# Substitutions in a minibinder against an Immunity protein 63 domain-containing protein

A tryptophan on a short helix is the landmark of this site on the target, an Immunity protein 63 domain-containing protein. Around it lie other aromatic rings, a methionine and several acidic side chains, faced by a helical minibinder of 80 residues.

Target sequence: MSKIVEAVNVMISNQDKIDSTYQGIYEPEVFFRYDKKHNWSILRNDAGDFYLHYYPAKYKVEDLASWPEEAWHEFRGMVSYNSKDLGTKEAKDSLRELYTVVKEKVFGMDDVLADIIKSDATW

Starting binder: MKYTREEAVDFLDDEVRRLVSDDKLAALSEAQLTDIVEDVVDRHRDEISQYADDPDEFVLIMMNAMRRVARLAREIRAAQ

Computed backbone of the complex, before any changes:
Amino acid sequence: MSKIVEAVNVMISNQDKIDSTYQGIYEPEVFFRYDKKHNWSILRNDAGDFYLHYYPAKYKVEDLASWPEEAWHEFRGMVSYNSKDLGTKEAKDSLRELYTVVKEKVFGMDDVLADIIKSDATW
Amino acid sequence: MKYTREEAVDFLDDEVRRLVSDDKLAALSEAQLTDIVEDVVDRHRDEISQYADDPDEFVLIMMNAMRRVARLAREIRAAQ
Repeated sequence: MSKIVEAVNVMISNQDKIDSTYQGIYEPEVFFRYDKKHNWSILRNDAGDFYLHYYPAKYKVEDLASWPEEAWHEFRGMVSYNSKDLGTKEAKDSLRELYTVVKEKVFGMDDVLADIIKSDATW
Repeated sequence: MKYTREEAVDFLDDEVRRLVSDDKLAALSEAQLTDIVEDVVDRHRDEISQYADDPDEFVLIMMNAMRRVARLAREIRAAQ
């Protein structure tokens, strides 16, 4: 198992540490911060492959998610991983799961599910 | 001939806009726009690879082109 797949699985297991999520300008792409330190974006392309991008800590995912093209011209230091190059079903499944987790957080599903659960407990 | 990242993104945007008029851009879904941009990128892979010294730069150029087209489509829809 590659180190990036191990890191992805740790993020999936520690979803409470995914603490900033933003919808990108490009709809399939979502940005998130892990453990208040690590800036990422993840997307699913039309072919069903997943891309995971890492960004230097000096940037904010809120800004990155809304940057115009001009801001990207001088940008350096992105590292990209993709499910096709990783080449295993395990890697693709892990990236798919992370993508789902982050998309649900952007939509606010944690709050929705918590409200439903609490409504049952008010009896 | 080597170009800047900006010039590579401009080239891809120009190619998409030659294929799709503003009226059609406003009418397409995000999935349809993604298909068009990815097709343009695939057709011009060799040209874009000349701008990018490494795979991460190539991916960044692709993503910036997708972001630009998505923003343009939203602006056209908002103007209608």

Every structure and binding outcome here is computed, not measured. Each variant is compared with the working design, meaning the best one up to that point.

## L60F

Once L60F is introduced, the predicted interaction strengthens. On binder helix 4, phenylalanine rests against the same target residues as leucine: Trp72, Phe75 and Met78. Neighbouring contacts shift, with binder Arg67 gaining a hydrogen bond to target Tyr55, but none clearly explains the gain. Phe60 joins the working design.

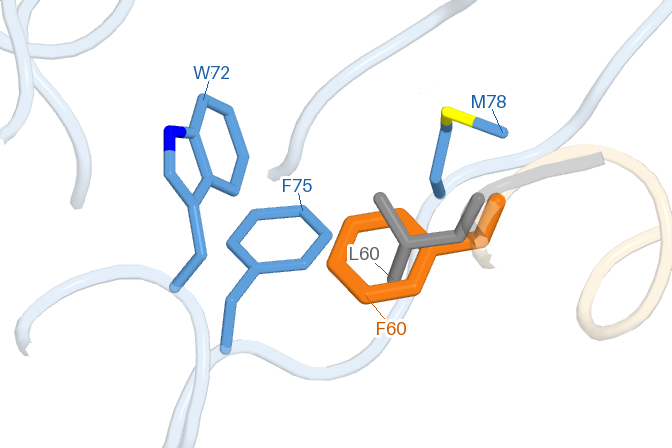
L60F, with the old side chain in gray, the new one in orange, and target Trp72, Phe75 and Met78 in blue. Each close-up shows one of several predicted models, with close polar atoms joined by dashes; the text counts only contacts that most of the models share.

## R5Y

My reading of the prediction is that R5Y greatly weakens binding. Arg5, on binder helix 1, hydrogen-bonds to the backbone of target Trp72 and Phe75, whereas the variant has no reliable bound arrangement. Tyrosine probably cannot replace arginine's fan of hydrogen-bond donors.

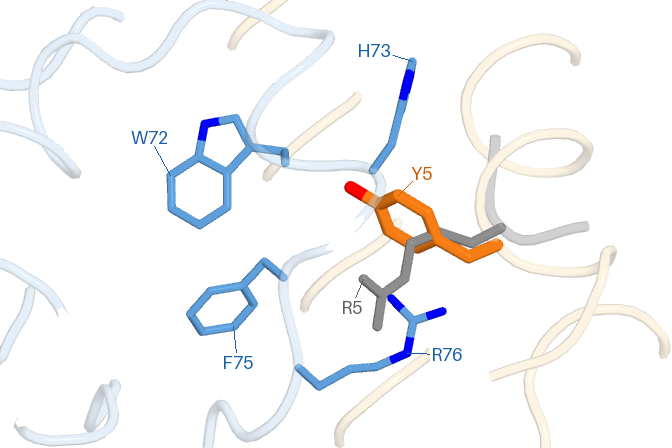
R5Y overlaid on the earlier pose, beside target Trp72, His73, Phe75 and Arg76.

## A31K

A31K goes down as a probably neutral change. Alanine on binder helix 3 only grazes target Asp46, while lysine lies against it without forming a salt bridge. The working design keeps alanine.

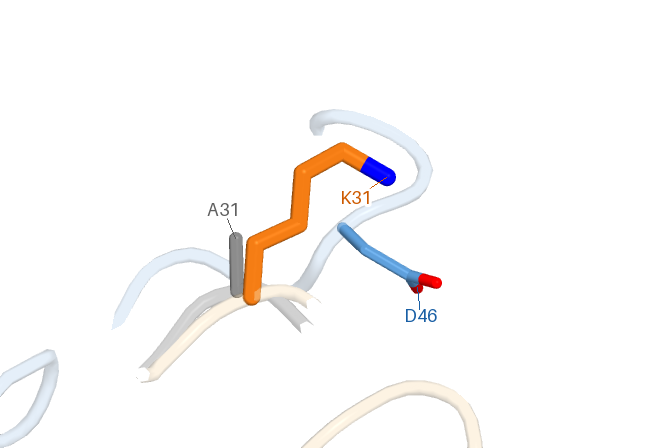
A31K beside target Asp46.

## A70Q

All told, the A70Q variant is predicted to bind much more weakly. Ala70, on binder helix 4, sits against target Ile25, and with glutamine no convincing complex emerges. There may be too little room beside this loop for a longer side chain.

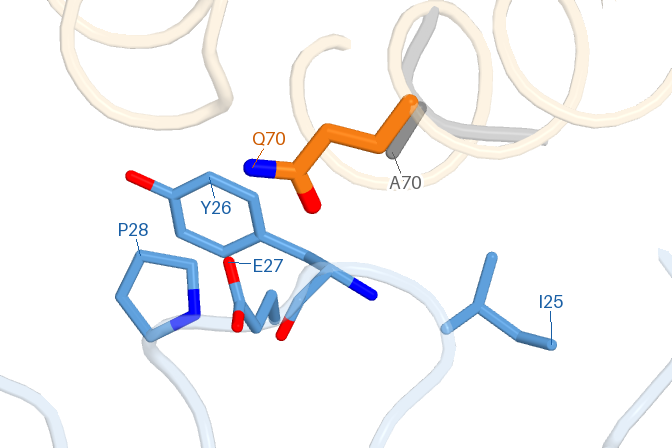
A70Q placed on the earlier pose, with target Ile25, Tyr26, Glu27 and Pro28.

## R5D

With R5D in place, the modelled interaction weakens sharply, and the binder cannot be placed with confidence. Aspartate is short and cannot donate hydrogen bonds to backbone carbonyls. Together with the tyrosine result, this suggests that arginine's reach and donors matter, even with the positive target Arg76 nearby.

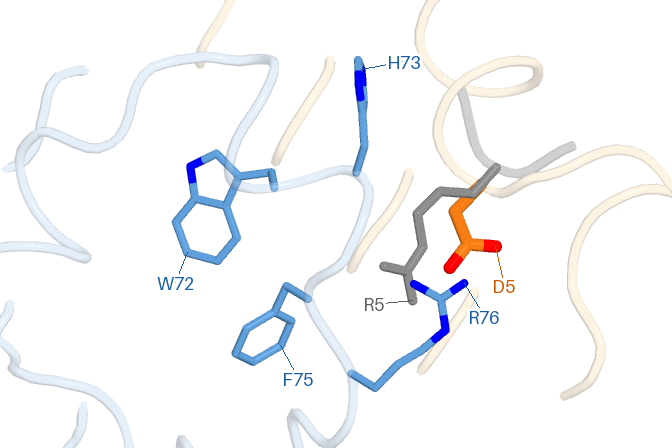
R5D superimposed on the earlier pose, near target Trp72, His73, Phe75 and Arg76.

## E6R

I expect from the model that E6R greatly strengthens binding. On binder helix 1, arginine still lies against target His73 but gives up glutamate's hydrogen bond to it. Among other shifts, binder Arg5 and Glu30 gain hydrogen bonds to the backbone of target His73 and Glu27, respectively. A plausible benefit is the removal of negative charge near an acidic stretch of the target. Arg6 is carried forward.

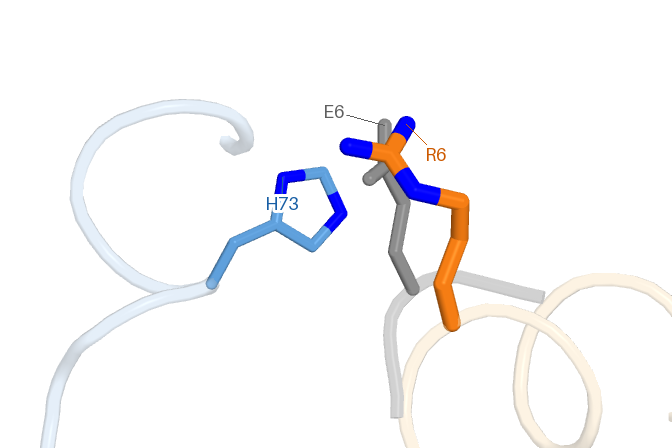
E6R next to target His73.

## T34V

T34V registers as a much worse binder in the prediction. Thr34, on binder helix 3, hydrogen-bonds to target Tyr26 and touches Asn45. Valine touches both but has no hydroxyl. Since the two side chains are nearly the same size, the lost hydrogen bond is the likely cost.

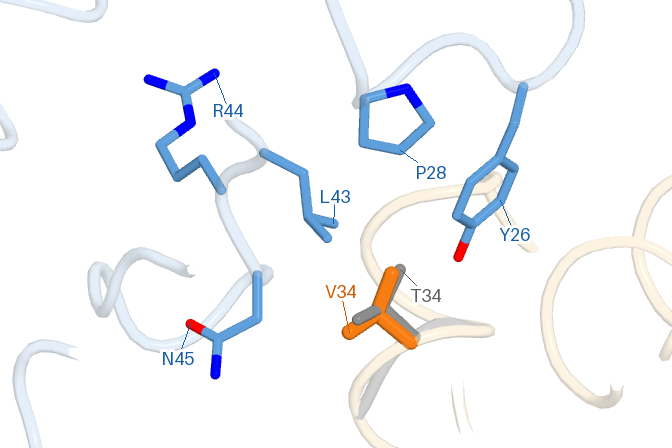
T34V among target Tyr26, Pro28, Leu43, Arg44 and Asn45.

## R67L

Overall, the R67L variant is computed to bind far more weakly. Arg67, on binder helix 4, lies against target Tyr26 and Trp72 and forms a salt bridge with Glu29. Leucine yields no dependable complex, suggesting that hydrophobic bulk alone is not enough here.

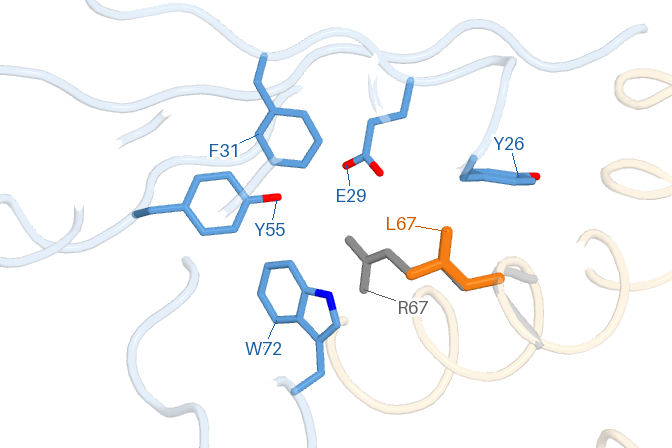
R67L overlaid on the earlier pose, with target Tyr26, Glu29, Tyr55 and Trp72.

## R67N

Once R67N is made, the predicted interaction weakens severely, again without a trustworthy bound structure. Asparagine is polar, but short and uncharged. The position seems to need both length to span the target's rings and a positive tip to meet its Glu29.

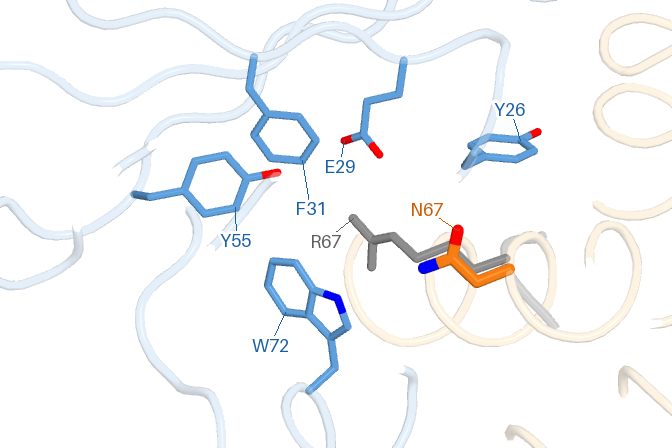
R67N set on the earlier pose, with target Tyr26, Glu29, Tyr55 and Trp72.

## A31I

My guess, going by the model, is that A31I strengthens binding. Alanine contacts only target Asp46, while isoleucine also reaches Arg44 and Asn45. A larger nonpolar side chain appears to cover this stretch in a way that lysine does not. Ile31 enters the working design.

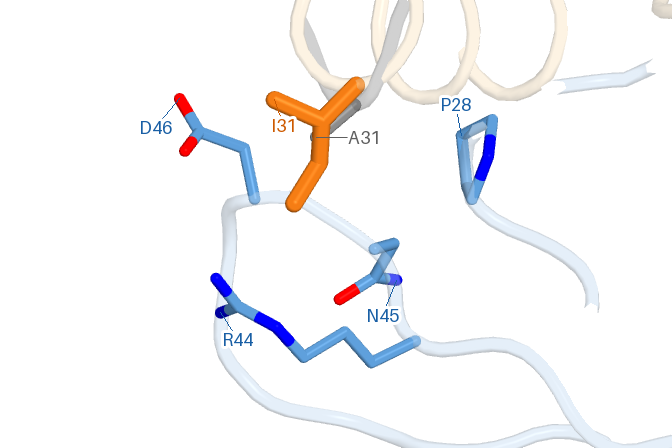
A31I facing target Pro28, Arg44, Asn45 and Asp46.

## N64R

N64R comes out as a far poorer predicted binder. Asn64, on binder helix 4, only brushes target Glu69 and Trp72. Arginine could in principle pair with that glutamate, yet no reliable complex results. Crowding is possible, but the contacts do not settle the cause.

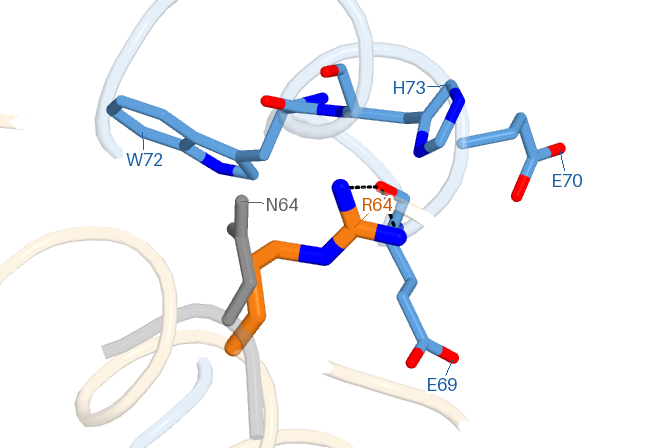
N64R near target Glu69, Glu70, Trp72 and His73.

## R6H

On balance, the R6H variant is expected to bind about as well. Histidine keeps the contact with target His73 and adds a hydrogen bond to it. This supports the idea that losing glutamate matters more here than gaining arginine. Arg6 stays.

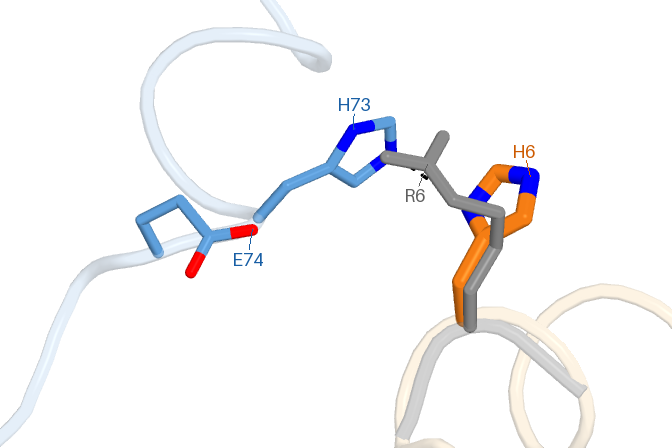
R6H beside target His73 and Glu74.

## I31M

After I31M, the modelled interaction persists essentially unaltered. Methionine covers target Arg44, Asn45 and Asp46 as isoleucine does, so nonpolar coverage probably counts for more than exact shape. Ile31 is retained.

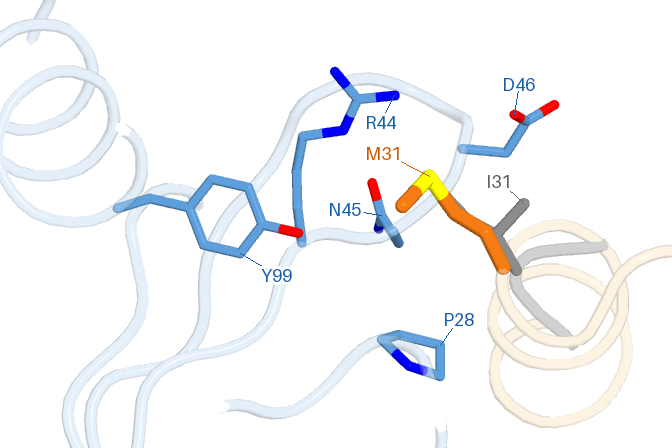
I31M with target Pro28, Arg44, Asn45, Asp46 and Tyr99.

## E30Y

I take the prediction to mean that E30Y greatly weakens binding. On binder helix 3, tyrosine still touches target Glu27 and Pro28 but loses glutamate's hydrogen bond to the Glu27 backbone. Binder Ile31 also parts from target Asn45 and Asp46, and binder Thr34 from Asn45. The ring may unseat helix 3, and new contacts on helix 4 apparently do not compensate.

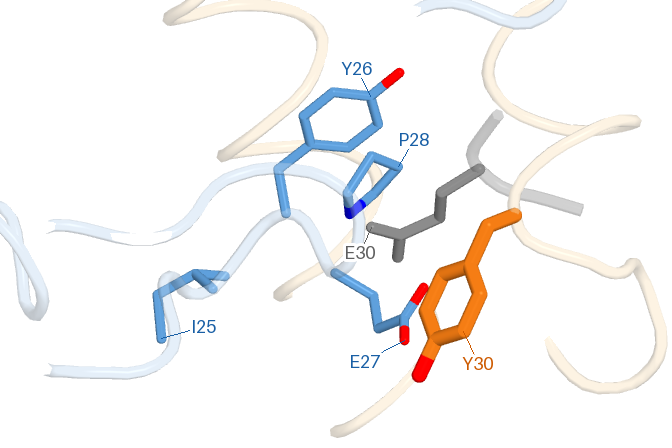
E30Y along target Ile25, Tyr26, Glu27 and Pro28.

## R68K

R68K can be filed as probably neutral. On binder helix 4, lysine stays against target Glu69 but loses arginine's salt bridge to it, so this particular bridge looks dispensable. The working design keeps Arg68.

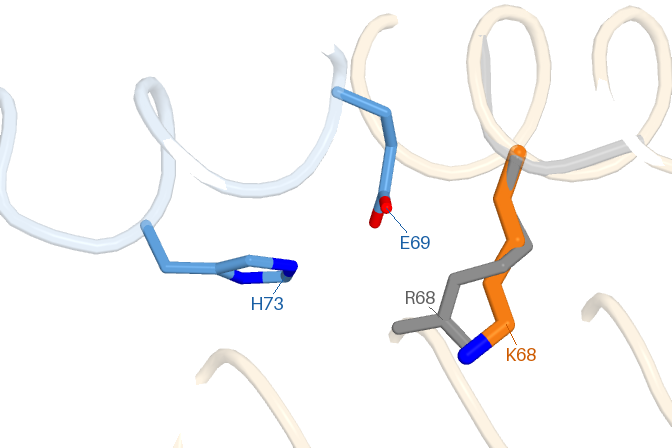
R68K beside target Glu69 and His73.

## R71E

In sum, the R71E variant is predicted to bind much more weakly. Arg71, further along binder helix 4, also forms a salt bridge with target Glu69, and the variant has no credible docked structure. Reversing the charge likely turns attraction into repulsion.

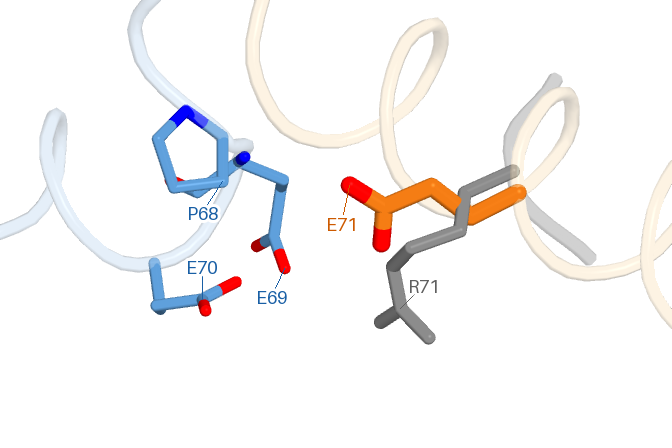
R71E overlaid on the earlier pose, near target Pro68, Glu69 and Glu70.

## F60A

Once F60A is introduced, the computed interaction stays about the same. Phenylalanine's contacts with target Trp72, Phe75 and Met78 shrink to a glancing touch on Met78. Meanwhile, binder Val9 reaches target His73, and binder Asn64 settles against Trp72 and hydrogen-bonds to its backbone. These gains may offset the loss, and they caution against crediting the L60F result simply to size. Phe60 is kept.

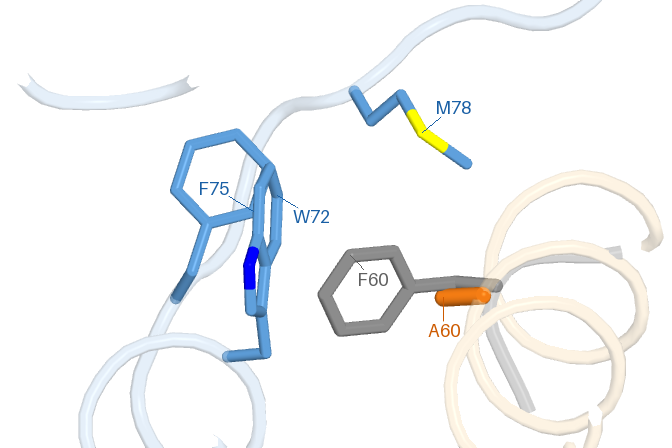
F60A facing target Trp72, Phe75 and Met78.

## E6R/A31I/L60F

The best design overall carries E6R/A31I/L60F. It is predicted to bind far better than the starting binder, and its interface is modelled with confidence.

Final binder: MKYTRREAVDFLDDEVRRLVSDDKLAALSEIQLTDIVEDVVDRHRDEISQYADDPDEFVFIMMNAMRRVARLAREIRAAQ

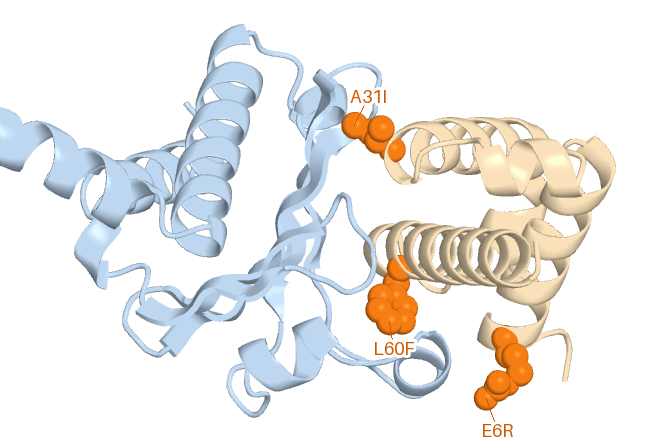
The final complex, with the target in pale blue, the binder in pale orange and the E6R/A31I/L60F side chains as orange spheres.

## What this target wants from a binder

On binder helix 1, the predictions favor Arg5 for hydrogen bonds to the backbone around target Trp72, and arginine or histidine over glutamate at position 6. On helix 3, they favor Glu30 and Thr34 for hydrogen bonds to target Glu27 and Tyr26, respectively, with isoleucine or methionine at position 31 covering target Arg44 to Asp46.

On helix 4, they favor Arg67 reaching target Glu29 and Arg71 pairing with target Glu69. Position 68 accepts lysine. Phenylalanine does better than leucine at position 60, though alanine does about as well in the final background. Binder Val59, Met63 and Met66 supply hydrophobic contacts whose importance is untested.

The predictions argue against removing the hydrogen bonds at binder positions 5, 30 and 34, putting a short neutral residue at 67, placing long side chains at 64 or 70, or setting an acid at 71 opposite target Glu69.